Student: The target is an ATP-cone domain-containing protein from Clostridium.

Target sequence: MNIIKKTGRIEEFQTSKIRQSLLSASQEATEPLSDAELKLIEKEINNILSKLNKTETSSYEVFAICLNVLKELGFKAICKSYLEGSISF

Starting antibody Fv, numbered sequentially along each chain: VH: EVQLVESGGGLVQPGGSLKLSCAASGFTFSRYHINWVRQAPGKGLEWVARIFLLSDPDDTYYADSVKDRFTISRDDSKNTAYLQMNNLKTEDTAVYYCARGLGPGGREIKYWGQGTLVTVSS VL: QTVVTQEPSLTVSPGGTVTLTCGSSTGAVTTGNFANWVQQKPGQAPRGLIGSTNNRFSGTPARFSGSLLGGKAALTLSGVQPEDEAEYYCLLRDNDIWVFGGGTKLTVL

Structure prediction before any mutation:
């Protein structure tokens, strides 16, 4: 699956970049995600992406999916940190 | 209302096996982590195991005291969690509680069942 | 192995204030340990009161509060009632393993 970056550049989607962003947000929120919690979040994100039945996504779509997963799993402080750290409009 | 009902406790000899069940109702079972906690007679609480929501064997965690002897599992279609206990020892004698967190994240333990007694004795 | 330490027993007069503490053998307790407080009355199942250090669960009386104090998790009861006589367990997360303290028996006299 390919991802369209905020700059308009297209590249292969890599889950490792999501993991690092989530870990950073969790540490900034002082509520560090464990390995098991990161695995759970990645499973939920991949489940949502597979249901979209698409070969391409965007940084904005992945960001929205990440926020929704964090909210639904009850990681409110991490969700806020992830939002604040990622918005650069 | 959130309800957790444990069953399957009883008397067993050392080296024996038991499988405990935790029947859940009043919430969307598949969206929550499930814990087992035990309490030996006259003693404090001891966390035993946890299984994450939407889990497979790699999403299970155990206290060192039961690792490799106990297996936690779940069947979301039956709203039930299980604790398979093998090679039981007298120190495994306890009331076993099933417990659930406040939310899906699994960082709290709020709701408890009434417990089921396991007695391991010759 | 992580050991979680609580006062074995405390006594408080009705209407008084008492603070229970919860320390870890691995270092200072932080928000990253997600401290939980659990109440158990004689002959009853445990009941969750507070999670994630200071999050009072719905149904927990307002006289219960959670905090971090001097590198420990703390449960403070202000205006203690006779029905608060119980055993109180602290629960800390260390990575993906949870550890209970030995419990504090609170006597209300």
């Amino acid at each position: 699956m390919n991802i369209i970056k905020k700059t308009g550049r297209i590249e292969e989607f890599q889950t490792s970049k999501i993991r690092q962003s989530l870990l950073s947000a969790s540490q900034e929120a002082t509520e560090p995600l464990s390995d098991a919690e990161l695995k759970l979040i990645e499973k939920e994100i991949n489940n949502i992406l597979s249901k979209l039945n698409k070969t391409e996504t965007s940084s904005y779509e992945v960001f929205a999916i990440c926020l929704n997963v964090l909210k639904e799993l009850g990681f409110k402080a991490i969700c806020k940190s992830y939002l604040e750290g990622s918005i650069s409009f | 209302e959130v309800q957790l009902v444990e069953s399957g406790g009883g008397l067993v000899q050392p080296g024996g096996s038991l499988k405990l069940s935790c029947a859940a109702s009043g919430f969307t079972f598949s969206r929550y982590h499930i814990n087992w906690v035990r309490q030996a007679p006259g003693k404090g609480l001891e966390w035993v195991a946890r299984i994450f929501l939407l889990s497979d064997p790699d999403d299970t965690y155990y206290a060192d005291s039961v690792k490799d002897r106990f297996t936690i599992s779940r069947d979301d279609s039956k709203n039930t969690a299980y604790l398979q206990m093998n090679n039981l020892k007298t120190e495994d004698t306890a009331v076993y509680y099933c417990a659930r967190g406040l939310g899906p994240g699994g960082r709290e333990i709020k709701y408890w069942g009434q417990g089921t007694l396991v007695t391991v004795s010759s | 192995q992580t050991v979680v330490t609580q006062e074995p027993s405390l006594t408080v007069s009705p209407g008084g204030t008492v603070t229970l503490t919860c320390g870890s053998s691995t270092g200072a307790v932080t928000t990253g340990n997600f401290a939980n407080w659990v109440q158990q009355k004689p002959g009853q199942a445990p009941r969750g009161l507070i999670g994630s250090t200071n999050n009072r669960f719905s149904g927990t009386p307002a006289r219960f509060s959670g905090s971090l104090l001097g590198g420990k998790a703390a449960l403070t009861l202000s205006g203690v009632q006779p029905e608060d006589e119980a055993e109180y367990y602290c629960l800390l997360r260390d990575n993906d393993i949870w550890v209970f303290g030995g419990g504090t028996k609170l006597t209300v006299l």

Tutor: All structures and outcomes here are computed predictions, with no experiment behind them.

Student: What does light F34L, in CDR-L1, do?

Tutor: The modelled interface improves, and this design becomes the parent. The phenylalanine rests against target E31, whereas the leucine has no stable contact in this design. Heavy D59 also loses its salt bridge to target K39, so the contacts don't explain the gain.

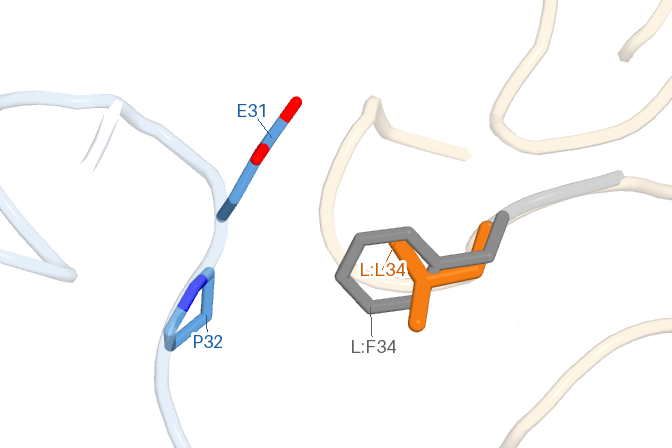
Light F34L near target E31 and P32, with the old side chain in gray, the new one in orange and target residues in blue. Dashes in these pictures mark polar contacts in a single prediction; some don't hold up in repeat predictions, and the text doesn't count them.

Student: And light D96A, in CDR-L3?

Tutor: It is predicted to be severely damaging, so the parent stays. The aspartate hydrogen-bonds to target S34, which alanine's methyl group cannot do, and the antibody can no longer be placed reliably on the target. That polar contact may help anchor the light chain.

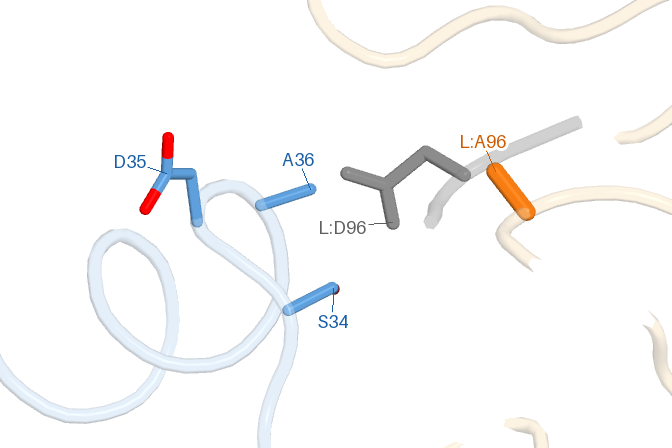
Light D96A beside target S34, D35 and A36.

Student: How does heavy G105D, in CDR-H3, fare?

Tutor: It ranks worse and is dropped. Aspartate keeps glycine's backbone hydrogen bond to target L73 and adds contact with target F75. However, heavy P104 comes away from target L73, heavy L53 leaves target L40, and heavy R31 loses its salt bridge to target E44. Making room for a side chain here probably displaces other parts of the interface.

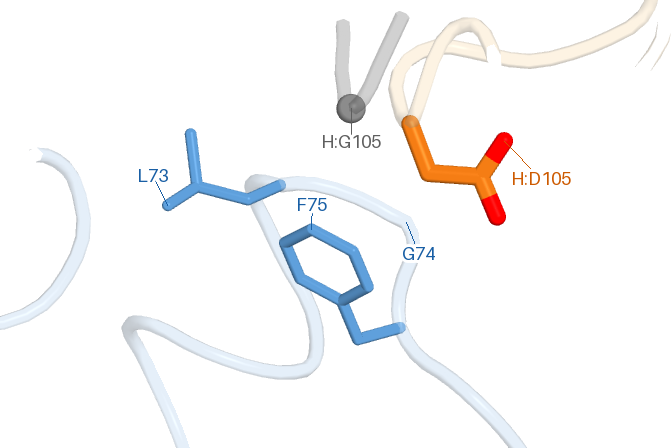
Heavy G105D with target L73, G74 and F75.

Student: What about heavy L53P, in CDR-H2?

Tutor: This design is far more likely to bind, by the model, and takes over as parent. Leucine lies against target L40; with proline, the backbone hydrogen-bonds to target K43 instead. Heavy D56 switches its salt bridge from target K43 to K39, while heavy F52 loses target L40 and heavy R31 loses target E44. Those exchanges hardly account for so large a gain. Proline restricts the backbone, so it may hold the loop in a shape that suits this target helix.

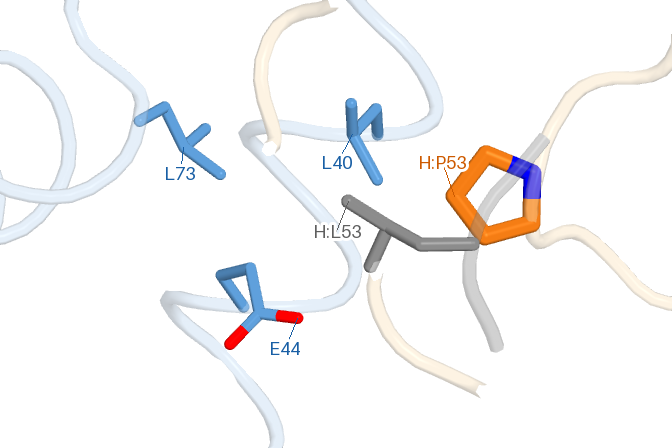
Heavy L53P with target L40, E44 and L73.

Student: What happens next door, with heavy L54Y?

Tutor: It is predicted to be tolerated, with no real gain, so leucine stays. Leucine touches target K39 and L40, while tyrosine touches L40 and E44 and hydrogen-bonds to the latter. Meanwhile, heavy P53 trades its bond to target K43 for contact with L40. The new hydrogen bond may simply offset the lost one.

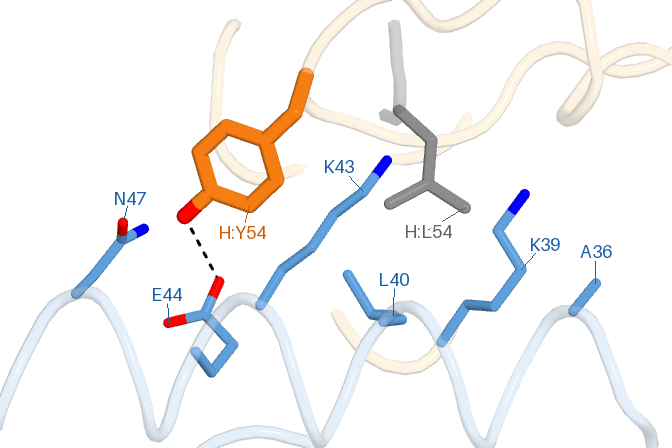
Heavy L54Y among target K39, L40, K43 and E44.

Student: And heavy D59T, further along CDR-H2?

Tutor: That mutation is predicted to be advantageous and joins the parent. By now the aspartate only grazes target K39, and threonine just brushes target A36. Heavy P53 gains contact with target L40 but loses its bond to K43. Heavy D56 loses its salt bridge to target K39, light R93 loses a hydrogen bond to the target P32 backbone, and light D96 ends up near the similarly charged target E37.

Little of that suggests a gain. One possibility is that shedding a poorly paired negative charge helps against a surface rich in glutamates.

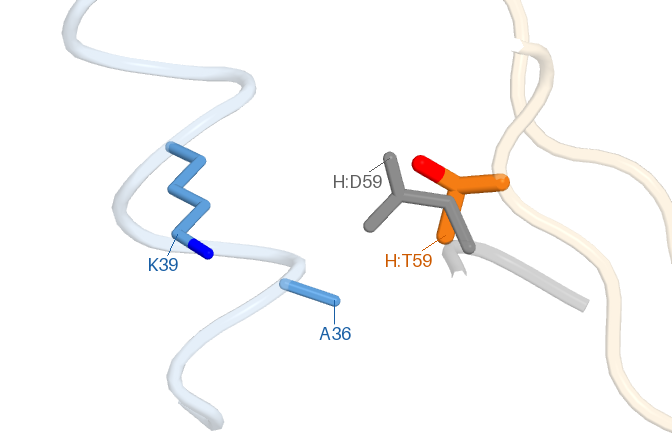
Heavy D59T near target A36 and K39.

Student: What comes of heavy R107M, in CDR-H3?

Tutor: The modelled interface deteriorates sharply, and arginine is retained. In the parent it forms salt bridges with target E31 and E37, hydrogen-bonds to the backbone of target E31 and P32, and leans on target F75. Methionine is long and flexible, but has neither the charge nor the hydrogen-bond donors. That is probably why no dependable binding arrangement emerges.

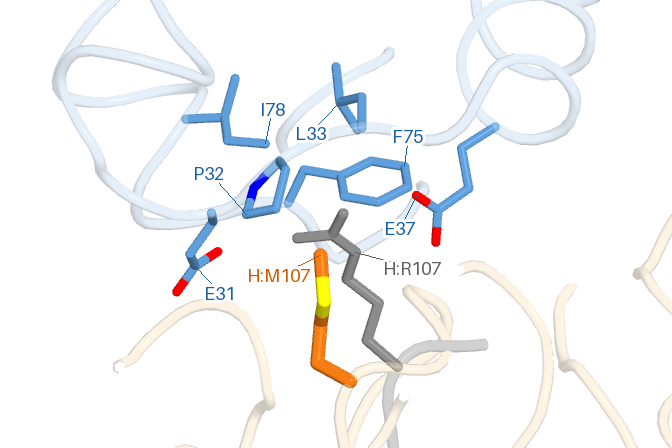
Heavy R107M among target E31, P32, E37 and F75.

Student: Does light N95M, in CDR-L3, change anything?

Tutor: It ranks about level with the parent and isn't carried forward. Neither asparagine nor methionine keeps up any contact with the target, which plausibly explains why exchanging a polar side chain for a hydrophobic one matters so little.

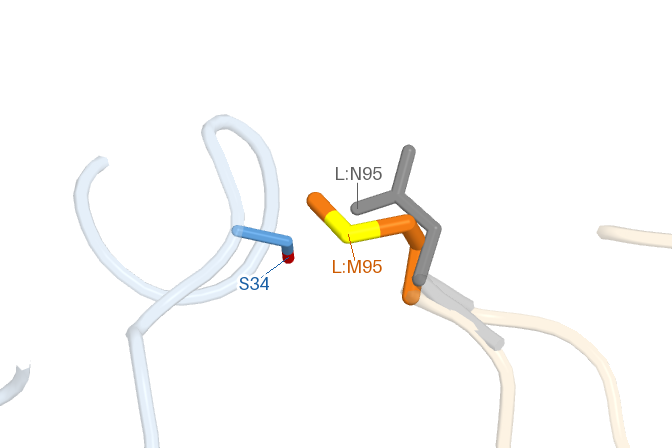
Light N95M with target S34.

Student: How about heavy H33A, in CDR-H1?

Tutor: The design is less likely to bind, by the model, so histidine stays. It only skims target L40, and alanine has no lasting contact, although light R93 regains its bond to the target P32 backbone. These small changes don't explain the decline well. Perhaps the ring supports the neighboring loops.

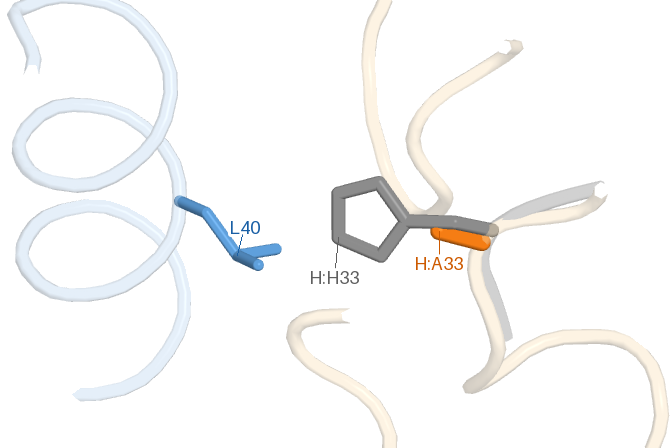
Heavy H33A near target L40.

Student: Back in CDR-H2, what does heavy F52S do?

Tutor: It ranks far worse and is set aside. The phenylalanine ring sits against target A36 and E37, and with serine the model cannot settle on a trustworthy complex. A small polar side chain presumably leaves that stretch of helix uncovered.

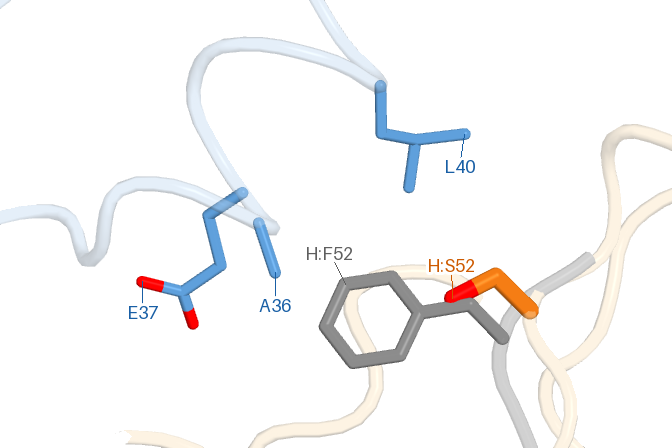
Heavy F52S beside target A36, E37 and L40.

Student: What is the prediction for light D96N?

Tutor: The modelled interface deteriorates, and the parent keeps aspartate. Asparagine removes the negative charge near target E37, but the hydrogen bond to target S34 fades to a glancing touch. Heavy P53 also swaps its contact with target L40 for a backbone bond to K43. Together with the alanine result, this suggests that holding target S34 is worth more than relieving the repulsion.

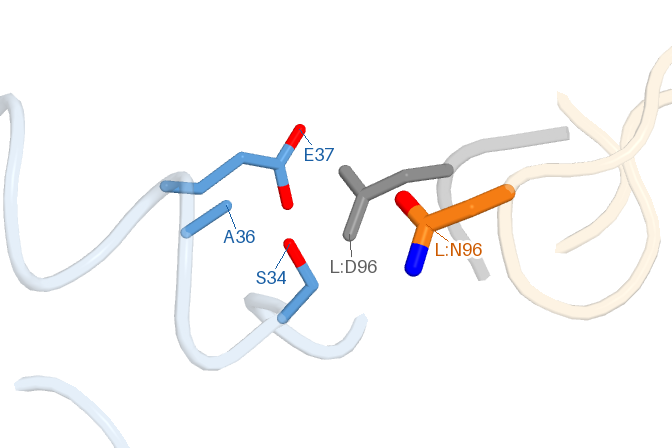
Light D96N with target S34, A36 and E37.

Student: And for heavy G105L, in CDR-H3?

Tutor: It is predicted to be highly damaging, so glycine remains. The parent's backbone bonds to that of target L73 here, but with leucine the antibody's placement becomes too uncertain to read contacts from. Such a close approach between backbones probably leaves little room for a branched side chain.

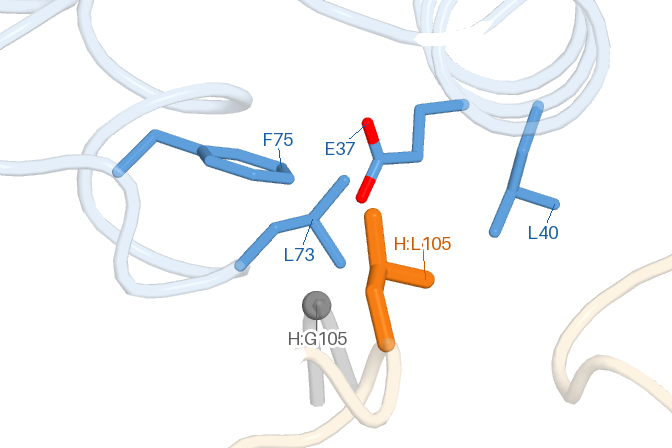
Heavy G105L among target E37, L40, L73 and F75.

Student: What about heavy G105M at the same spot?

Tutor: It too ranks far worse and is discarded. Methionine preserves the backbone bond and touches target E37, L40, L73 and F75, and light R93 gains a bond to the target P32 backbone. But heavy R107 loses its salt bridge to target E31, heavy L54 leaves target L40, and heavy F52 shifts from target E37 to L40. The new side chain seems to win its contacts at the expense of more valuable ones.

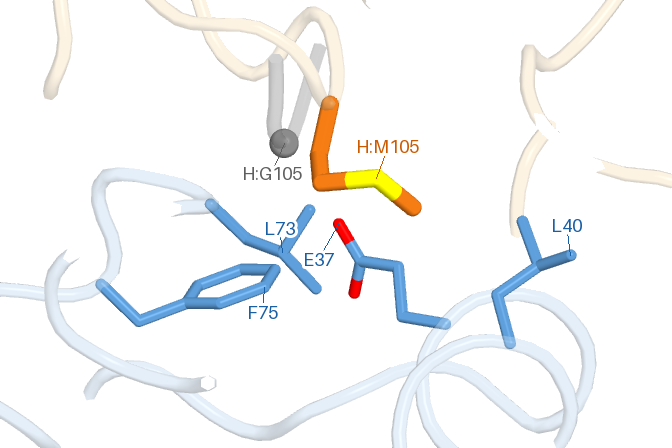
Heavy G105M with target E37, L40, L73 and F75.

Student: How does heavy F52W compare with the parent?

Tutor: It is predicted to be tolerated but no better, so phenylalanine is kept. Tryptophan still covers target A36 and E37, and also reaches L40. Heavy P53 gives up target L40 for a bond to K43, heavy L54 picks up target K39, light R93 bonds to the target P32 backbone, and light D96 is no longer close to target E37. Set beside serine, this suggests that an aromatic face matters here, while enlarging it adds little.

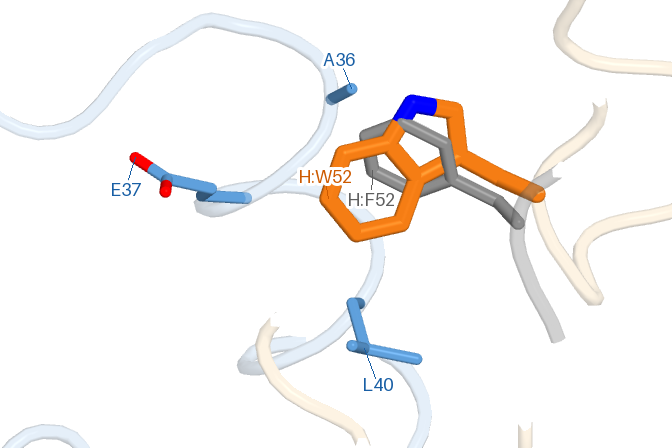
Heavy F52W beside target A36, E37 and L40.

Student: What does heavy R107Y do in CDR-H3?

Tutor: By the model, this design is much less likely to bind, and the parent stands. No credible complex is found. Tyrosine can donate a hydrogen bond, but being neutral it cannot replace arginine's salt bridges to target E31 and E37, which is the likely problem.

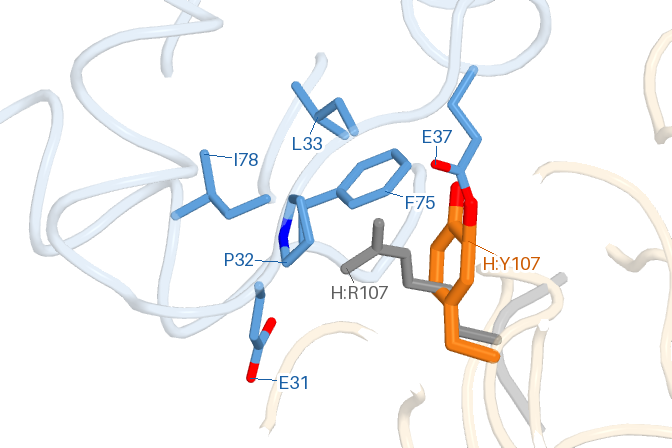
Heavy R107Y among target E31, P32, E37 and F75.

Student: And heavy R107F?

Tutor: The mutation is predicted to be very damaging and is not kept. Again the binding geometry is unresolved. Phenylalanine could in principle lie against target F75 as arginine does, but offers nothing polar to the glutamates or the backbone. Like methionine and tyrosine, it implies that bulk alone is not enough here.

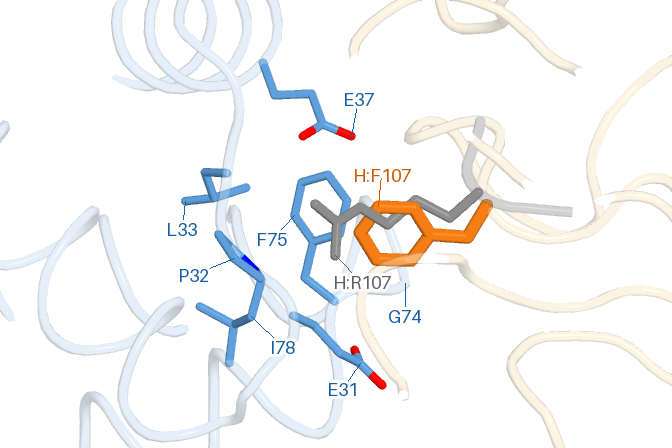
Heavy R107F, overlaid on the parent's pose, with target E31, P32, E37 and F75.

Student: Over in CDR-H1, how does heavy R31H fare?

Tutor: The ranking is essentially unchanged, and so the parent stays. This arginine now pairs with target E72, whereas histidine has no persistent contact. Elsewhere, heavy S55 gains a hydrogen bond to target E44 and heavy D56 a salt bridge to target K39. Heavy F52 moves from target E37 to L40, which heavy L54 releases. The new polar contacts may compensate for the missing salt bridge.

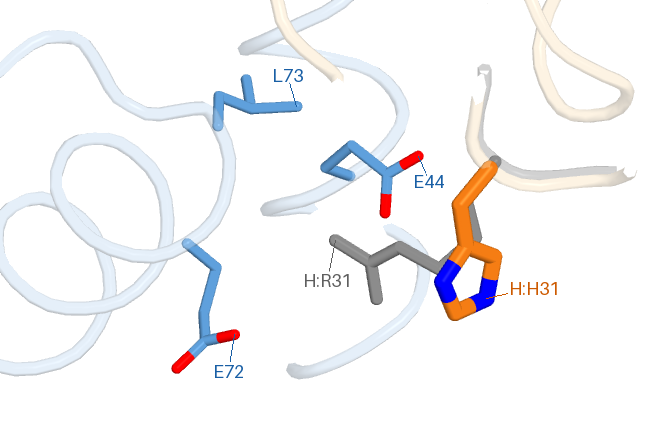
Heavy R31H with target E44, E72 and L73.

Student: What about heavy P53I, in CDR-H2?

Tutor: The modelled interface deteriorates greatly, so proline stays. Both residues touch target L40. With isoleucine, light R93 and D96 even gain hydrogen bonds to the target backbone, at P32 and A36 respectively, and light D96 escapes the nearby charge of target E37. The contacts therefore don't explain the loss. Since leucine and isoleucine both rank far below proline, backbone shape is a likelier explanation than hydrophobic contact.

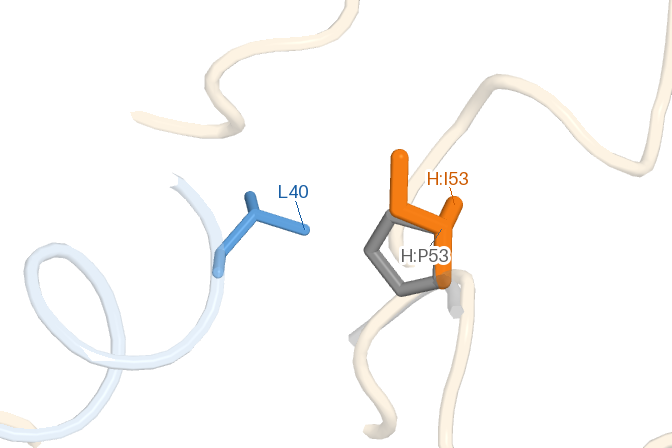
Heavy P53I next to target L40.

Student: Which design is best overall?

Tutor: The one combining heavy L53P/D59T with light F34L. It ranks far better than the starting antibody, and its interface is predicted with confidence.

Its sequence is: VH: EVQLVESGGGLVQPGGSLKLSCAASGFTFSRYHINWVRQAPGKGLEWVARIFPLSDPDTTYYADSVKDRFTISRDDSKNTAYLQMNNLKTEDTAVYYCARGLGPGGREIKYWGQGTLVTVSS VL: QTVVTQEPSLTVSPGGTVTLTCGSSTGAVTTGNLANWVQQKPGQAPRGLIGSTNNRFSGTPARFSGSLLGGKAALTLSGVQPEDEAEYYCLLRDNDIWVFGGGTKLTVL

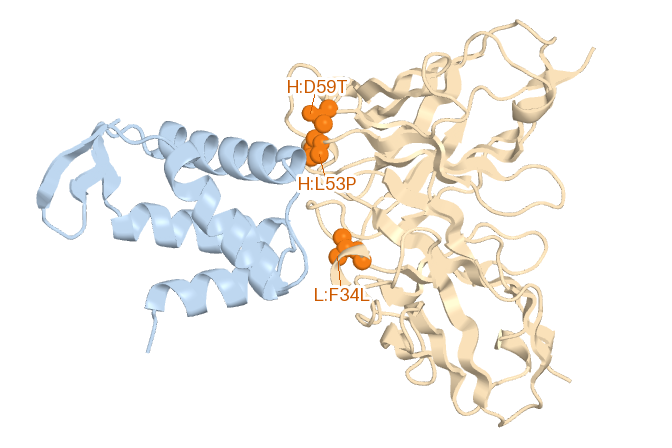
The whole final complex, with the target in pale blue, the antibody in pale orange, and heavy L53P/D59T and light F34L as orange spheres.

Student: So what does this target want from a binder?

Tutor: The predictions favor arginine at heavy 107, where it meets target E31, E37 and the nearby backbone, and glycine at heavy 105, where the backbone pairs with target L73. Along the target helix bearing A36 and L40, they favor an aromatic ring at heavy 52 and proline at heavy 53. Light 96 does best as aspartate, bonded to target S34. Threonine at heavy 59, histidine at heavy 33 and leucine at light 34 are preferred to the alternatives tried, for less clear reasons.

Heavy Y61 and P104 add packing, light T31 and G32 bond to target T30, and light R93 pairs with target E37, though no mutation tests their importance. Heavy 31, heavy 54 and light 95 each tolerate the one substitution tried.

The predictions argue against a neutral residue at heavy 107, an added side chain at heavy 105, a small polar residue at heavy 52, a branched aliphatic residue at heavy 53, and giving up the hydrogen bond at light 96. Extra contacts alone are a poor guide, since a design can gain them and still be predicted to bind less well.